The target is a DUF2384 domain-containing protein from a Solirubrobacterales bacterium.

Target sequence: MTLTEVGQSETTFAGRLAAAALGSGVGLVDLERLLPVSERTLRRWLDGETNPRPRDRERALEVIVVLEELARVFKPEGAAIWLFAPNPAFDFAKPADLLTEGRYLEVIGAIEAMGEGVFV

Starting nanobody, numbered sequentially along the chain: EVQLVESGGGLVQAGESLRLSCAASGSLSRVLGMGWYRQPPGKQREGVAAISILGRLKYAESVKGRFAISKANAKNTVYLQMNSLRPEDTAVYYCKVRTLAGSYWGQGTQVTVSS

Here is the predicted structure of the unmutated complex.
Amino acid sequence: MTLTEVGQSETTFAGRLAAAALGSGVGLVDLERLLPVSERTLRRWLDGETNPRPRDRERALEVIVVLEELARVFKPEGAAIWLFAPNPAFDFAKPADLLTEGRYLEVIGAIEAMGEGVFV
Amino acid sequence: EVQLVESGGGLVQAGESLRLSCAASGSLSRVLGMGWYRQPPGKQREGVAAISILGRLKYAESVKGRFAISKANAKNTVYLQMNSLRPEDTAVYYCKVRTLAGSYWGQGTQVTVSS
Repeated sequence: MTLTEVGQSETTFAGRLAAAALGSGVGLVDLERLLPVSERTLRRWLDGETNPRPRDRERALEVIVVLEELARVFKPEGAAIWLFAPNPAFDFAKPADLLTEGRYLEVIGAIEAMGEGVFV
Repeated sequence: EVQLVESGGGLVQAGESLRLSCAASGSLSRVLGMGWYRQPPGKQREGVAAISILGRLKYAESVKGRFAISKANAKNTVYLQMNSLRPEDTAVYYCKVRTLAGSYWGQGTQVTVSS
């Protein structure tokens, strides 16, 4: 892989959200479960028609980062299963529940524990 | 809006040491990881060392035992200590910072190791 392709990956919120969803195999239904916004709002974000308000943007970026980490560890079908299944590492809470509470760094930590280190 | 300032490169003889630094400034969201890549003459850019927000380290096999990455969290600064330098370490070294809002690259600093 060449690094010359990296400079374009984060140009817009819509582009980054779409890429993270595609790379992790998470669909629109899954995004609606992870974010406190309607399917209509998510479609508008993905189409670039609206930008999220600052509060929604921060939460969406947290979810995006987790999806990007999952894509490094799981095949696409596995990420959604992992996110929505009770996990012993979290006293059988779902990783998705931690994300809705803003605890995304704990979720990242668990993902890193499962995978080999990768360059950032 | 985000700036990465790399320093510490230069010309040295084989066996000597250099320390690179990279300071991230500007409107930074949360930093999730920092690292160093290099592009040797005529070759593709390759990963050298990285450190995640949780302190996990990764090194290219060719630099293990000779290079050490560290960070100063209060300054959003990452360092690369390069010991026992060899001519094949000659490259442009790039800092990369991954944040919640995206990833950023430095302009690069030249390291040249003569025999």

All structures and effects described here are computed rather than measured, and real binding may differ.

## Mutant 1: position 56

If the mutation arginine 56 to histidine is introduced into the binder, binding to the target is predicted to improve. In CDR2, Arg56 only grazes the target's Glu112, whereas His56 hydrogen bonds to it. The shorter side chain may be better placed to reach the carboxylate. The binder's Arg30 stops packing on the target's Leu105, but the mutant still becomes the running best.

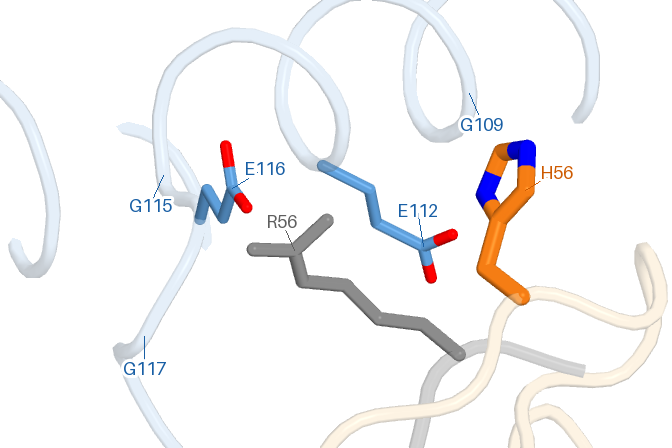
Arginine 56 to histidine near Glu112, with the old side chain in gray, the new one in orange and target residues in blue. Here and below, any dashes link polar atoms that lie close in one sampled model; a bond that most other predictions lack is treated as absent in the text.

## Mutant 2: position 100

Introducing leucine 100 to phenylalanine is expected to lower binding sharply. Leu100, in CDR3, nestles against the target's Leu61, Glu62, Val65 and Tyr104, while its backbone hydrogen bonds to Arg16. With phenylalanine, the binder has no reliable placement on the target. A larger, rigid ring probably fits this patch poorly, so Leu100 stays.

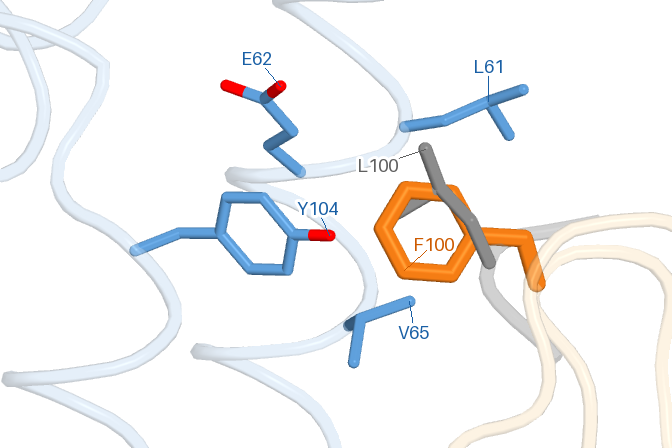
Leucine 100 to phenylalanine beside the target's Leu61, Glu62, Val65 and Tyr104.

## Mutant 3: position 54

With leucine 54 to histidine, the modelled association with the target seems to improve. Leu54, in CDR2, sits at the edge of contact. His54 packs on the target's Ile108 and Gly109 and hydrogen bonds to Glu112 and the backbone of Leu105. A ring that can both pack and hydrogen bond appears to suit this partly polar helix surface.

Nearby, the binder's His56 gives up its bond to Glu112, and Lys58 gains one to the backbone of the target's Gly117. His54 joins the running best.

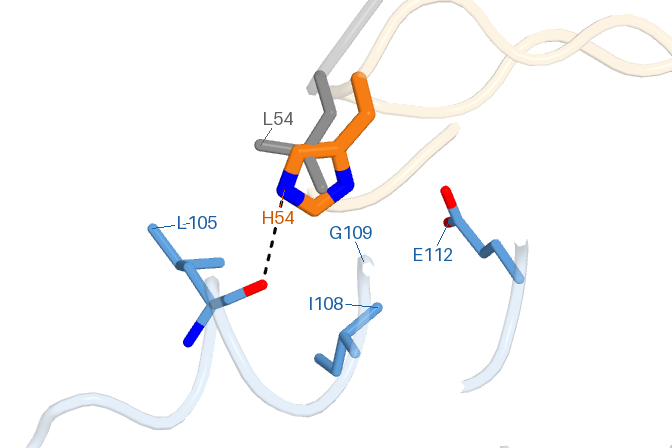
Leucine 54 to histidine beside the target's Leu105, Ile108, Gly109 and Glu112.

## Mutant 4: positions 54 and 58

If histidine 54 to leucine and lysine 58 to arginine are introduced together, binding is predicted to weaken. Leu54 packs on the target's Ile108 but cannot make histidine's side-chain hydrogen bonds. Arg58, also in CDR2, still touches the target's Phe119, but loses lysine's salt bridge with Glu116 and bond to Gly117, and lies near the like-charged Arg72. The binder's Lys96 and Arg98 also lose hydrogen bonds to the target backbone.

Undoing the previous gain could explain the decline, leaving the share of Arg58 uncertain. Neither mutation is kept.

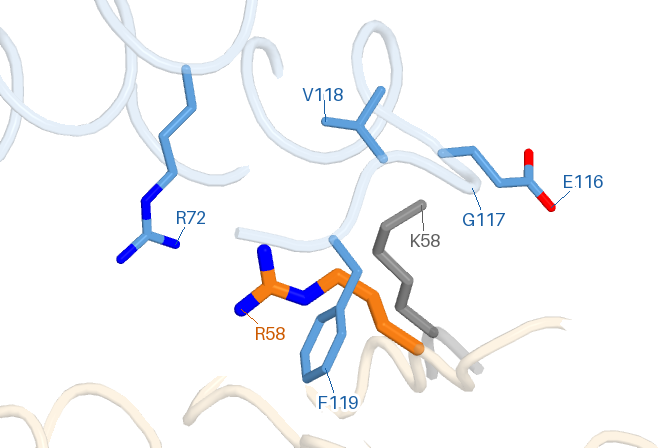
Lysine 58 to arginine near the target's Arg72, Glu116, Gly117 and Phe119.

## Mutant 5: position 50

Introducing alanine 50 to isoleucine is expected to lower binding. Either side chain at this CDR2 position packs on the target's Phe119, and the binder's Lys58 even gains packing on the target's Glu116. These contacts do not explain the decline. The running best keeps Ala50.

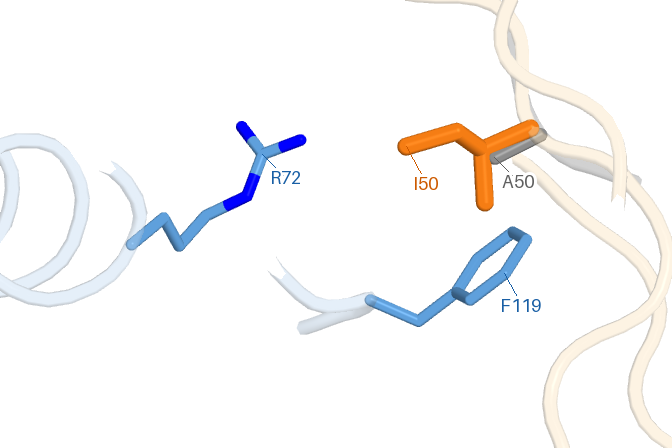
Alanine 50 to isoleucine near the target's Phe119 and Arg72.

## Mutant 6: positions 56 and 98

With histidine 56 to lysine and arginine 98 to lysine, the predicted association seems to improve. His56 only packs on the target's Glu112, while Lys56 hydrogen bonds to the backbones of Glu112 and Gly115 and lies along Glu116 and Gly117. In CDR3, Lys98 preserves arginine's salt bridges with the target's Glu68 and Glu69. It drops a bond to the Val65 backbone but is no longer close to the positive Arg72.

Better reach at 56 or less repulsion at 98 could be responsible, apparently outweighing the loss of the binder's Tyr37 packing and Lys58 backbone contact. Both lysines are carried forward.

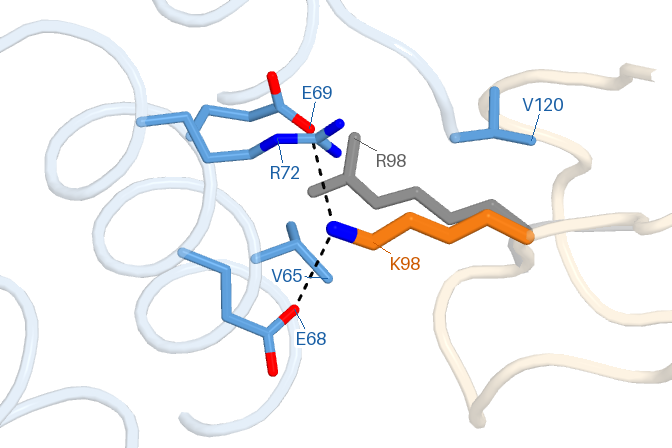
Arginine 98 to lysine near the target's Val65, Glu68, Glu69 and Arg72.

## Mutant 7: position 53

If isoleucine 53 to valine is introduced, predicted binding stays about the same. Ile53, in CDR2, rests on the target's Leu105, which the shorter valine hardly reaches. That packing seems to contribute little here. With nothing gained, Ile53 stays.

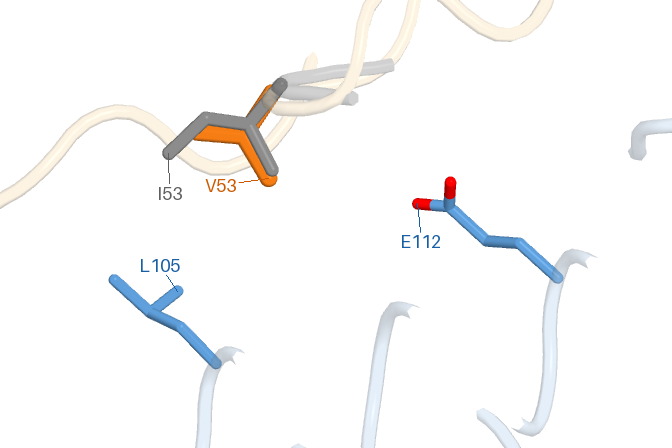
Isoleucine 53 to valine near the target's Leu105 and Glu112.

## Mutant 8: positions 98 and 100

Introducing lysine 98 to tyrosine and leucine 100 to aspartate is expected to lower binding greatly. The modelled binder no longer settles in a dependable position. Tyrosine removes the charge paired with the target's Glu68 and Glu69, while aspartate brings a negative charge to a largely nonpolar patch beside Glu62. Either could be damaging, and both are discarded.

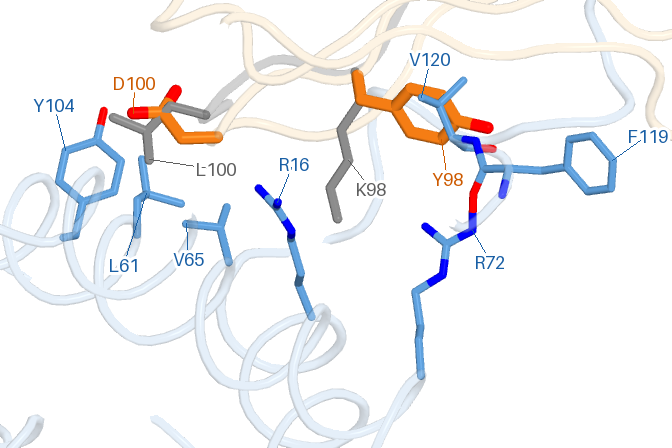
Lysine 98 to tyrosine and leucine 100 to aspartate, laid onto the earlier design's pose near the target's Arg16, Leu61, Val65, Arg72 and Tyr104.

## Mutant 9: positions 33 and 50

With glycine 33 to arginine and alanine 50 to isoleucine, the computed association seems to improve. Gly33, in CDR1, scarcely meets the target. Arg33 forms a salt bridge with the target's Glu69 and packs on Arg72 despite their like charges. Ile50 contacts the target's Phe119, as alanine does.

Elsewhere, the binder's Arg30 gains a hydrogen bond to the target's Tyr104 and framework Tyr37 regains Phe119, while Lys56 loses its hold on Gly115 and Gly117. Because Ile50 alone is unfavorable in mutant 5, Arg33 is the likelier source of the gain, though it is not tested alone. Both enter the running best.

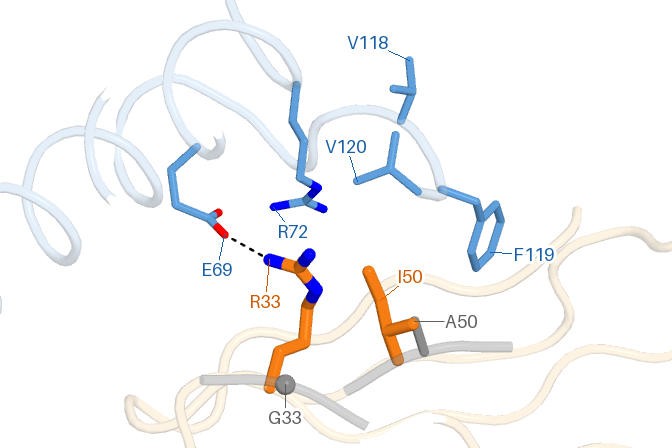
Glycine 33 to arginine and alanine 50 to isoleucine near the target's Glu69, Arg72 and Phe119.

## Mutant 10: position 98

If lysine 98 to glycine is introduced, binding is predicted to weaken greatly. The salt bridges with the target's Glu68 and Glu69 vanish, and glycine makes no lasting contact. This single mutation suggests that a long, positive side chain here anchors the interface. Lys98 is retained.

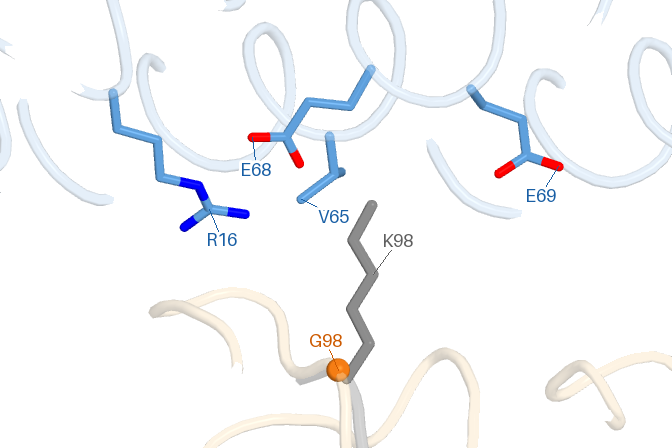
Lysine 98 to glycine near the target's Val65, Glu68 and Glu69.

## Mutant 11: positions 33 and 102

Introducing arginine 33 to methionine and glycine 102 to asparagine is expected to lower binding steeply. The position of the binder becomes uncertain. Methionine cannot form a salt bridge with the target's Glu69, and asparagine might distort CDR3 where Gly102 skims the target's Arg16. The effects cannot be separated, and the running best stands.

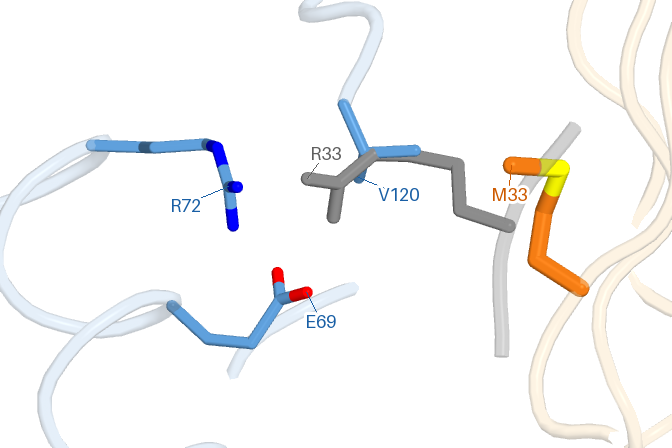
Arginine 33 to methionine near the target's Glu69, Arg72 and Val120.

## Mutant 12: positions 30 and 53

With arginine 30 to phenylalanine and isoleucine 53 to valine, the predicted association seems to deteriorate markedly. In CDR1, Phe30 keeps arginine's packing on the target's Leu105 but lacks its charge and its hydrogen bond to Tyr104. Val53 again falls short of Leu105. Since valine is tolerated in mutant 7, suspicion falls on position 30, although the mutations may compound each other. Neither is kept.

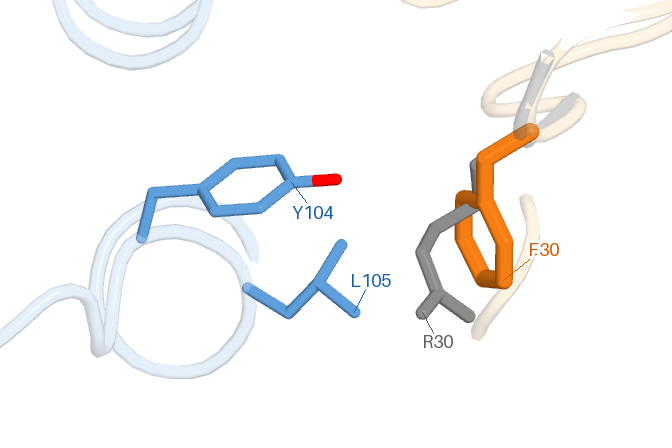
Arginine 30 to phenylalanine beside the target's Tyr104 and Leu105.

## Mutant 13: positions 30 and 59

If arginine 30 to serine and tyrosine 59 to phenylalanine are introduced, predicted binding weakens substantially. Ser30 only brushes the target's Tyr104 and Leu105, while residue 59, in CDR2, remains marginal to Phe119. New packing of the binder's Leu32 on the target's Ile108 does not compensate. Losing Arg30 is again the likelier cause, and the mutant is set aside.

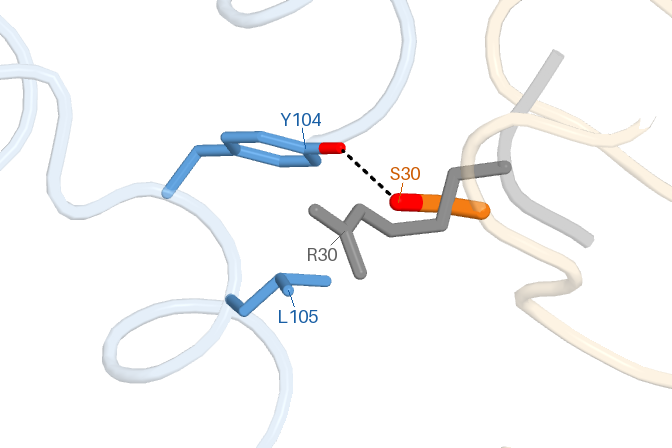
Arginine 30 to serine beside the target's Tyr104 and Leu105.

## Mutant 14: positions 32 and 33

Introducing leucine 32 to valine and arginine 33 to proline is expected to lower binding severely. No convincing arrangement of the complex emerges. Valine shortens the side chain that packs on the target's Val65, while proline removes the charge facing Glu69 and may bend CDR1. Either could be at fault, and the running best is unchanged.

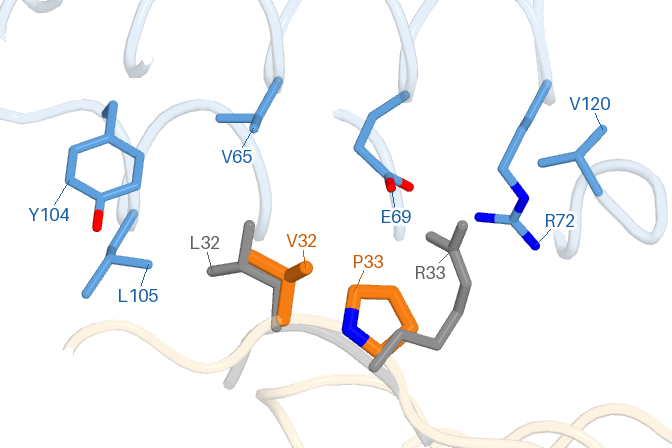
Leucine 32 to valine and arginine 33 to proline, laid onto the earlier design's pose near the target's Val65, Glu69 and Arg72.

## Mutant 15: position 59

With tyrosine 59 to valine, the modelled association seems to hold. Neither side chain does more than graze the target's Phe119, on which the binder's Ala60 now packs. Arg30 loses its bond to the target's Tyr104 without evident cost, so that bond alone probably does not explain mutants 12 and 13. Tyr59 stays.

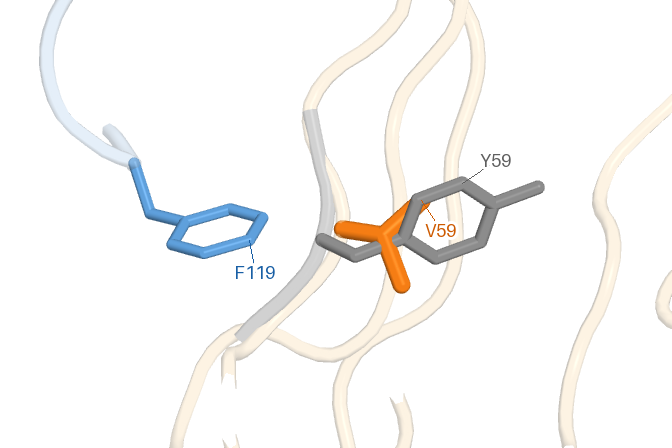
Tyrosine 59 to valine near the target's Phe119.

## Mutant 16: positions 50 and 58

If isoleucine 50 to alanine and lysine 58 to tyrosine are introduced, binding is predicted to stay about the same. Ala50 still contacts the target's Phe119. Tyr58 packs on Glu116 and Phe119 but gives up lysine's salt bridge with Glu116 and its contacts with Gly117 and Val118. These may be dispensable, or restoring alanine may offset their loss. The running best remains.

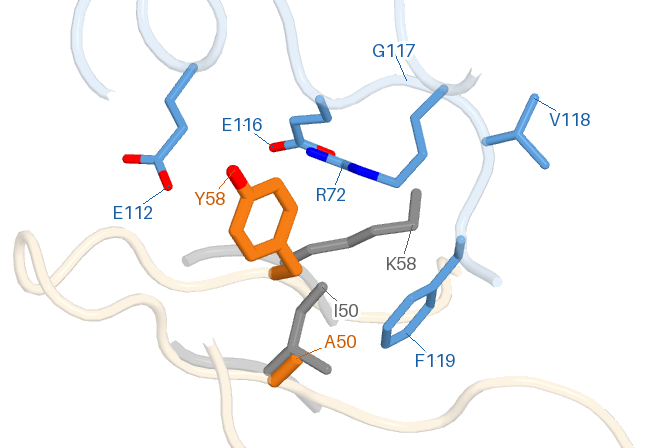
Isoleucine 50 to alanine and lysine 58 to tyrosine near the target's Glu116, Gly117, Val118 and Phe119.

## The overall best

Mutant 9 is the best design, with a confidently modelled interface and far better predicted binding than the start. It carries Arg33, Ile50, His54, Lys56 and Lys98.

Final sequence: EVQLVESGGGLVQAGESLRLSCAASGSLSRVLRMGWYRQPPGKQREGVAIISIHGKLKYAESVKGRFAISKANAKNTVYLQMNSLRPEDTAVYYCKVKTLAGSYWGQGTQVTVSS

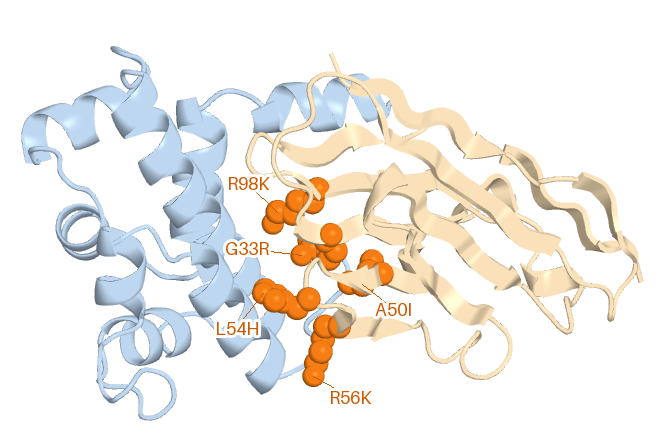
The final complex, with the target in pale blue, the binder in pale orange and side chains that differ from the start as orange spheres.

## What this target wants

The predictions favor positive side chains facing the target's Glu68 and Glu69: lysine at binder position 98 and probably arginine at 33. They favor leucine at 100 against the target's Leu61, Val65 and Tyr104, and histidine at 54 to pack and hydrogen bond along the helix from Leu105 to Glu112. Arg30 appears worth keeping, though its contacts do not fully show why.

The target's tail is held by the binder's Tyr37, Ile50, Lys58 and Lys96, with Lys56 nearby on Glu112, but extra bulk at 50 shows no benefit of its own. Positions 53 and 59 each tolerate valine. The predictions argue against phenylalanine at 100 and glycine at 98, and, less directly, against acid at 100 or removing the arginines at 30 and 33.